# Substitutions in a minibinder against the DDX49 helicase C-terminal domain

The target is the helicase C-terminal domain of mouse DDX49, a probable ATP-dependent RNA helicase.

Target sequence: QLDQRYLLVPEKVKDAYLVHLVQTFQDQLEDCSIIIFTNTCKTCQILCMMLRKFNFPTVALHSMMKQKERFAALAKFKSSIYRILIATDVASRGLDIPTVQVVINHNTPGLPKIYIHRVGRTARAGRQGQAITLVTQYDIHLLHAIEEQIKQQLAELVVEEAEVL

Starting binder sequence: PPPPGTPEGQRLAEDEQLLRNLHAQLIVKFTEKIEEIKDAMGAGDEDDVEVPEAALDKAFNDLKEEMRRKREAWLRQ

Computed backbone of the complex, before any changes:
């Protein structure tokens, strides 16, 4: 069963909200596995370094990695030593990525089919899952396109600004 | 831990709030610095541009030191 929500965030502080979400899930769920989808290799690399600075055990998976590096990153994620995987859509295709407890869309997917593929990484085999999509004021039309395709409205995740900033 | 209604319990709660505030400041300031670094790297997802790990390390360590100094100043009040 999939709990799908969105978080409306100002563009300039989106990454601060990302750190807050990761902290919250890691505090609330023991052994929480998280996949964070993003749209560029550069952002994927930078987010991985950022989360590691805050002591979150994170690996990256993007198309500029050599195949050996991608398999090593996936092995680390499967071993549960690294609980957080940051991935681009292209790099995740065709790989045996395990089902995770939480999917975070760092960007609102540009096409509803991308959204569906991303959130399909959670809530499998009767297990519950959560999907949170970070949405800026510029992405609202994309959120509506996703809702139209999946035929349901995503619930808003409300986060107090004072808890983040 | 000291009971919440005592002077010791009040001080503990204030210290915990300070630490949460400083941690939030660290996160916000570091993510702002990351945006500045991304802008300096240029537009788009250019594969030949190396992510400047040393600059990110320095920015983070400088901000941690700033937070440490604020914590020490607060504790000496």

All structures and binding effects described here are computed predictions, not experimental measurements.

Design 1. I34E + K38R + D45L is predicted to bind far more weakly than the starting baseline, with no reliable bound arrangement. In the baseline, binder Ile34 lies against target Ile46 and Met50, Lys38 forms a salt bridge with target Asp15, and Asp45 touches target Thr40. Burying a glutamate against nonpolar side chains is a plausible cause, although the substitutions are not separated here.

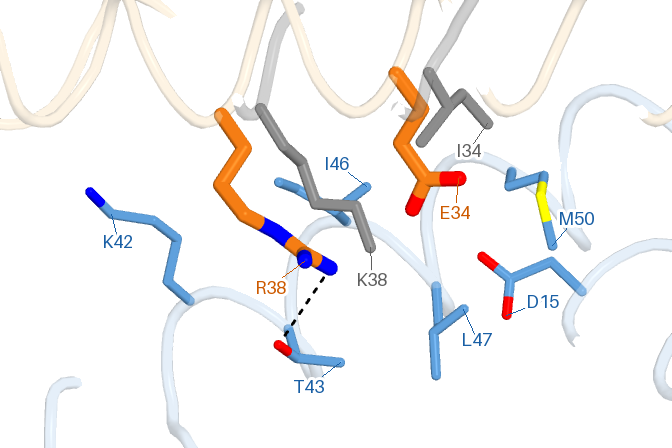
K38R and I34E near target Asp15, Lys42, Ile46 and Met50, with old side chains in gray, new ones in orange and target residues in blue. Dashes in these pictures mark polar contacts in a single prediction; the text goes by what most predictions agree on, which may be fewer bonds.

Design 2. With A43Y + D57E + F60Q, predicted binding is much weaker. The binder's second helix originally pairs Asp57 with target Lys53 and rests Phe60 on target Lys53 and Phe54, while Ala43 in its loop only grazes the target. The variant cannot be placed with confidence, perhaps because glutamine lacks the ring's broad nonpolar face.

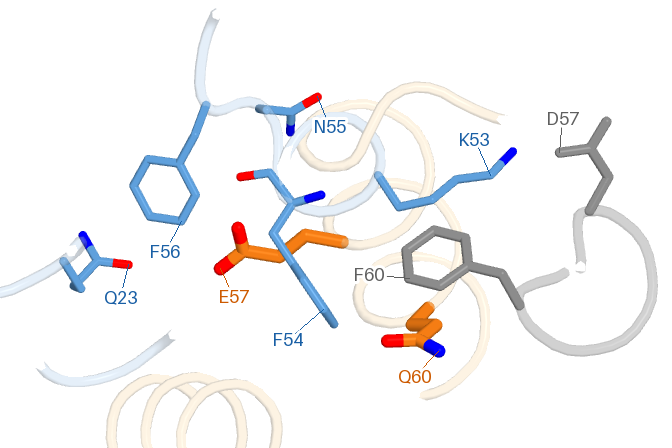
F60Q and D57E, overlaid on the baseline pose near target Lys53 and Phe54.

Design 3. D45N + E53D + L56K ranks far worse. Binder Glu53 and Leu56 both lie against target Met49 in the baseline, and Asp45 meets target Thr40. No dependable complex emerges afterward; shortening one neighbour of the methionine and charging another may spoil its nonpolar cover.

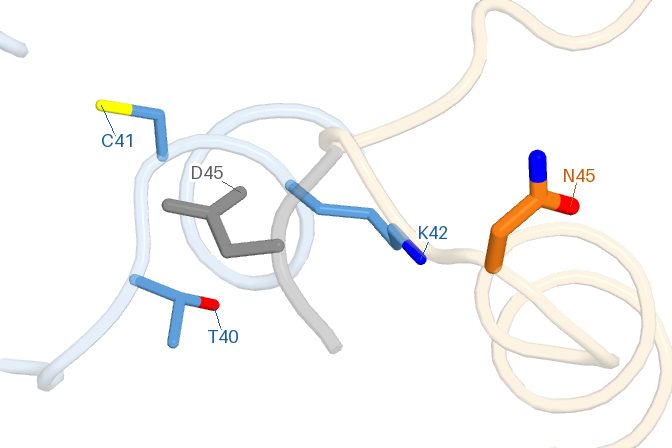
D45N, overlaid on the baseline pose beside target Thr40, Cys41 and Lys42.

Design 4. G44D leaves predicted binding essentially unchanged and is not kept. Gly44 in the binder loop makes a backbone hydrogen bond to target Lys42, whereas the aspartate finds no lasting partner. That bond appears dispensable.

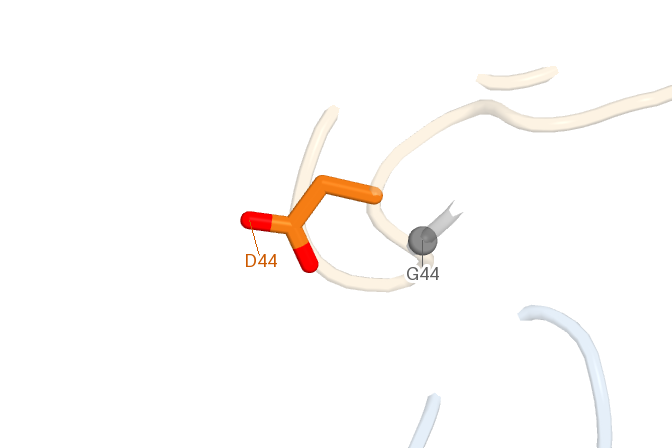
G44D, with no target residue near enough to be drawn.

Design 5. The modelled interface deteriorates sharply with I27L + G42Q + D45M, leaving the new contacts undefined. Binder Ile27 previously fits against target Ala16, Val19 and Phe54, and the backbone of binder Gly42 hydrogen-bonds to target Lys42. Leucine's different branching or the loss of a flexible glycine could be responsible.

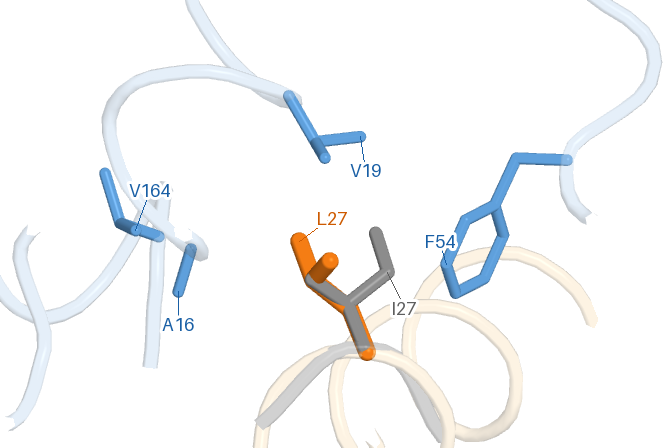
I27L beside target Ala16, Val19, Phe54 and Val164.

Design 6. D45L alone ranks about the same, and the baseline stays. Binder Asp45 touches target Thr40, but the leucine makes no consistent contact. This tolerance suggests that the loss in design 1 involves I34E, K38R or both.

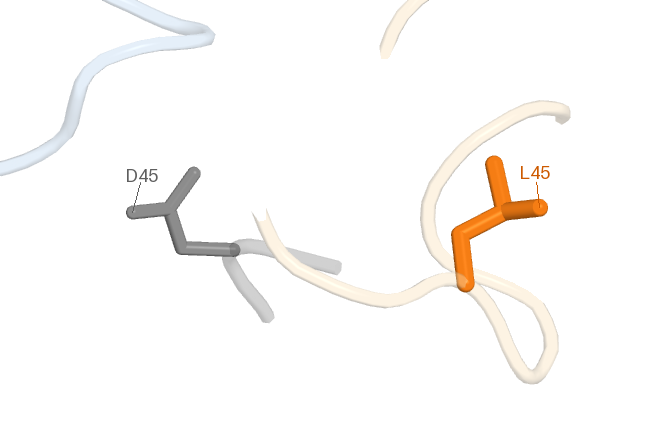
D45L, with the earlier binder overlaid on the new pose and no target residue close enough to show.

Design 7. L26D greatly reduces predicted binding. Leu26, on the binder's first helix, leans on target Phe54; with aspartate there, no convincing complex is found. This single substitution suggests that the ring needs a nonpolar neighbour, since a carboxylate is costly to remove from water.

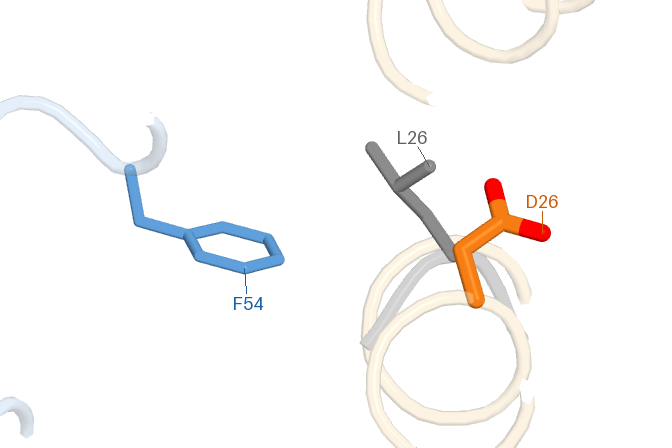
L26D next to target Phe54.

Design 8. L26I + I27L + D47V is predicted to bind much more weakly, and its placement is uncertain. In the baseline, binder Leu26 and Ile27 share target Phe54, while Asp47 only brushes target Met64. I27L recurs from design 5, hinting that shape matters as well as hydrophobicity, but neither design isolates it.

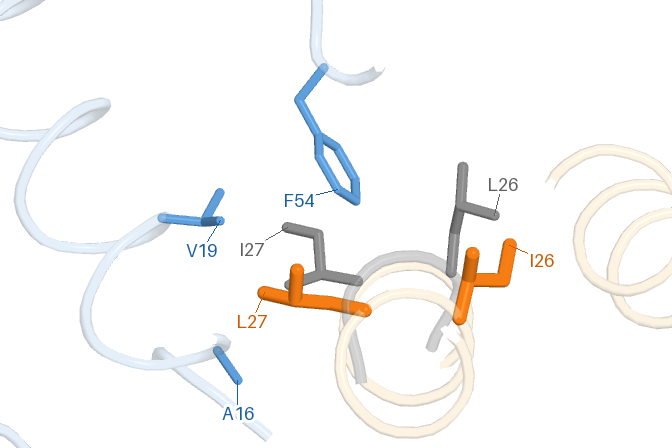
I27L and L26I beside target Ala16, Val19 and Phe54.

Design 9. For I27N + M41Q + F60W, predicted binding is far weaker. Binder Ile27 and Phe60 both meet target Phe54 in the baseline, and Met41 lies along target Lys42. The variant has no trustworthy pose; a polar amide in the hydrophobic patch or an oversized ring might explain this.

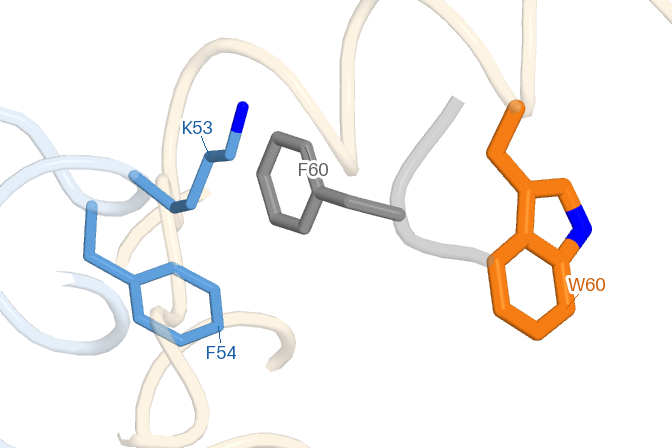
F60W, overlaid on the baseline pose near target Lys53 and Phe54.

Design 10. V28S + V51M + L56G ranks much worse and yields no well-defined complex. Originally, binder Val28 touches target Leu165, Val51 covers target Gln45, Ile46 and Met49, and Leu56 meets the same methionine. Glycine removes a packing side chain and tends to destabilize helices, so it is one likely contributor.

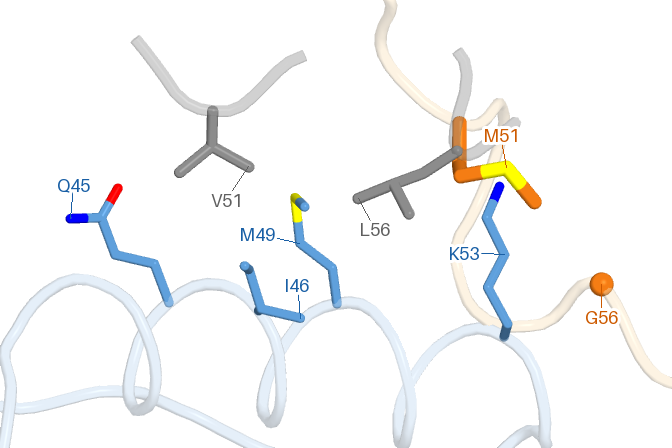
V51M and L56G, overlaid on the baseline pose near target Gln45, Ile46, Met49 and Lys53.

Design 11. D47S is predicted to bind more tightly and becomes the baseline. Where binder Asp47 hardly reaches target Met64, Ser47 makes a backbone hydrogen bond to target Lys42. Binder Val49 gains one too, Val51 trades target Met49 for Lys42, and binder Asp45 gains contact with target Met64. The small, neutral serine seems to let the loop settle differently.

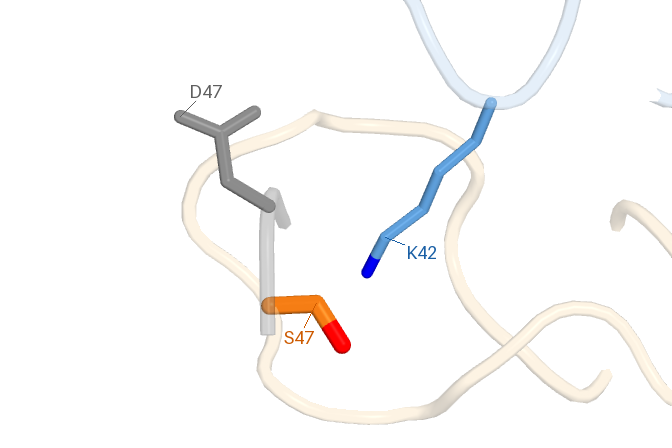
D47S near target Lys42, with the earlier binder overlaid on the new pose.

Design 12. With K38L + S47D + D48Y, the modelled interface improves, and this design, which restores Asp47, becomes the baseline. Binder Leu38 gives up the lysine's salt bridge to target Asp15 and nestles against target Lys42, Gln45 and Ile46. Binder Tyr48 spreads over target Gln45, His62 and Met64, where aspartate had only skimmed Lys42, and the backbone hydrogen bond at position 47 moves to target Gln45. The whole binder shifts: its Arg20, His23 and Ala24 gain contacts, while its Val28, Phe30 and Thr31 lose some. Broader packing probably outweighs the lost charge pair, though no single substitution can be credited.

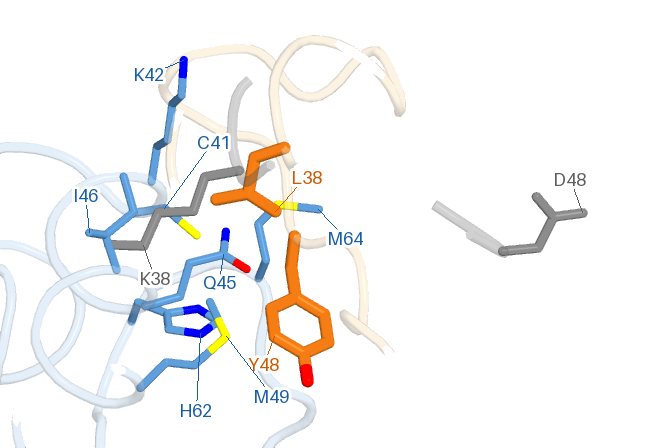
K38L and D48Y near target Lys42, Gln45, Ile46, His62 and Met64, with the earlier binder overlaid on the new pose.

Design 13. R20M + I27A + F60L ranks far worse than this baseline. Binder Met20 loses the arginine's hydrogen bond to the backbone of target Ala162. Binder Ala27 keeps target Val19, Met50 and Phe54 but not Asp15 or Ala16, and binder Leu60 scarcely reaches target Lys53 and Phe54. New contacts from binder Ala24, Val28 and Thr31 apparently cannot offset these losses.

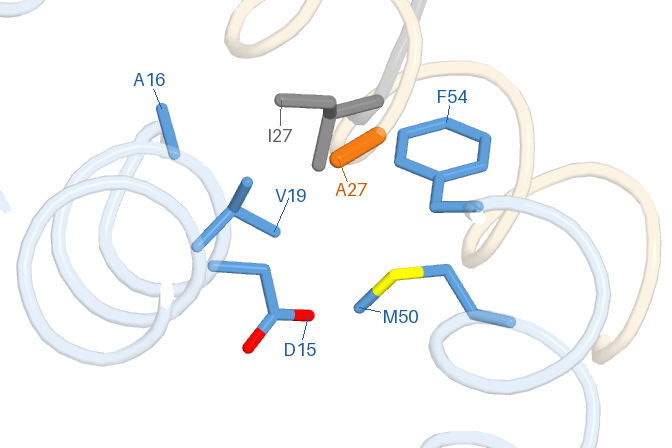
I27A among target Asp15, Ala16, Val19, Met50 and Phe54.

Design 14. After R20F + F30Q + A43E, predicted binding is greatly reduced and the binder has no clear position. Phenylalanine cannot reproduce the hydrogen bond from binder Arg20 to target Ala162, and glutamine is a polar replacement for binder Phe30, which covers target Met50 and Lys53. Either loss may matter.

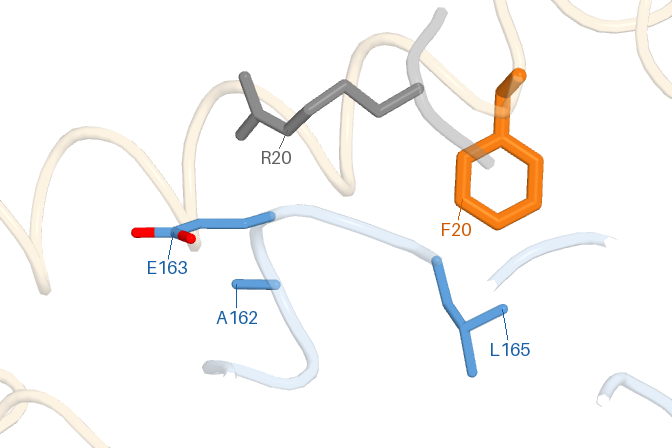
R20F, overlaid on the baseline pose near target Ala162, Glu163 and Leu165.

Design 15. D39W makes no appreciable difference to predicted binding and is not carried forward. The salt bridge from binder Asp39 to target Lys42 disappears, and tryptophan makes no stable contact. Binder Asp45 now pairs with that lysine, which may compensate.

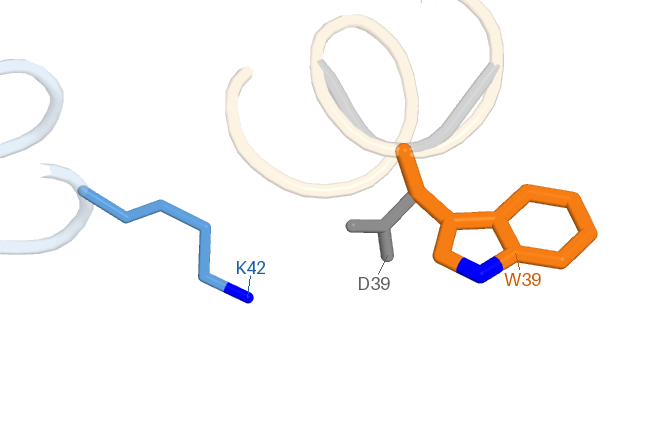
D39W near target Lys42.

Design 16. P3S + P7R + A24V ranks about level with the baseline, which is retained. Binder positions 3 and 7 have no persistent target contact before or after. Binder Val24 keeps the alanine's contact with target Leu165 and adds target Ala16, without evident benefit.

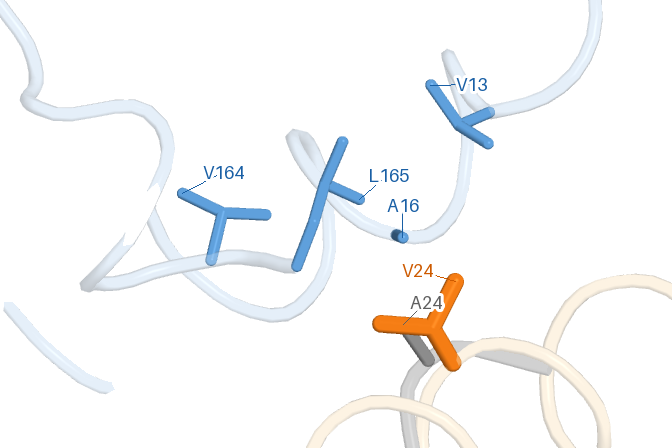
A24V near target Val13, Ala16, Val164 and Leu165.

Design 17. R20P + E35K + L38V is predicted to bind more weakly. Binder Pro20 loses the hydrogen bond to target Ala162 and may distort its helix. Binder Lys35 puts a positive charge beside target Lys42, where glutamate had formed a salt bridge, and the shorter Val38 no longer reaches target Gln45 or Ile46. Each could contribute.

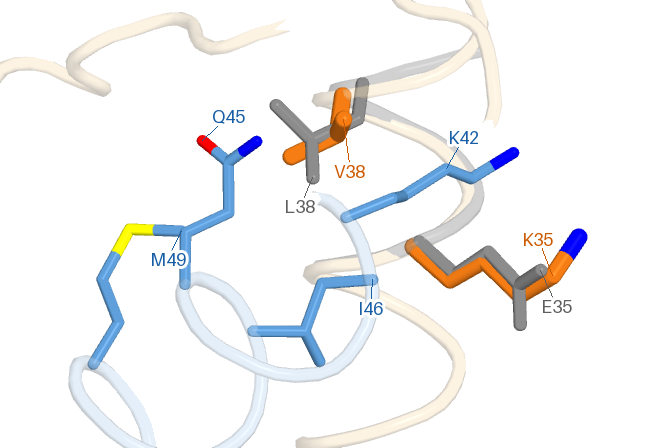
L38V and E35K near target Lys42, Gln45, Ile46 and Met49.

The best design overall is design 12, which differs from the start only by K38L + D48Y. It ranks far better than the starting binder, and its interface is predicted with confidence.

Final binder sequence: PPPPGTPEGQRLAEDEQLLRNLHAQLIVKFTEKIEEILDAMGAGDEDYVEVPEAALDKAFNDLKEEMRRKREAWLRQ

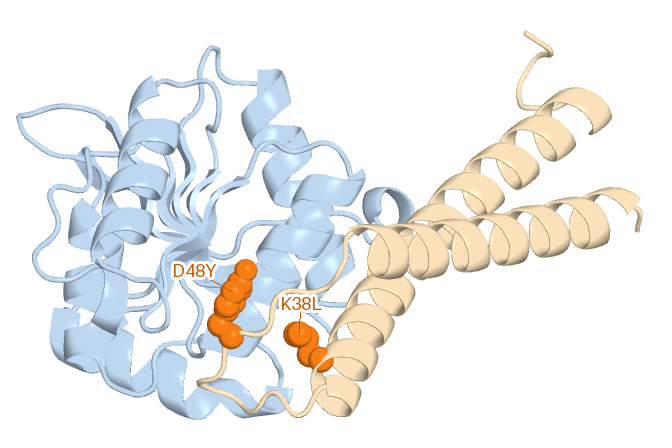
The final complex, with the target in pale blue, the binder in pale orange and the K38L and D48Y side chains as orange spheres.

The predictions favor a binder that closely covers the target's nonpolar surface at Ala16, Val19, Ile46, Met49, Met50 and Phe54. Aliphatic side chains at binder positions 26, 27, 34, 51 and 56 and phenylalanines at 30 and 60 supply that cover. Every design altering this set ranks far worse, even with conservative replacements, although only position 26 is tested alone. Leucine at 38 together with tyrosine at 48 extends the packing over target Gln45, His62 and Met64.

Around this core, the favored binder sets its acidic Glu35 and Asp39 against target Lys42, its Glu53 and Asp57 against target Lys53, and its Arg20 against the backbone of target Ala162. Binder positions 39, 44 and 45 each tolerate the single substitution tried. The models argue against charged, polar or smaller residues in the core and, less certainly, against a positive charge beside target Lys42 or proline in the contacting stretch of the first helix.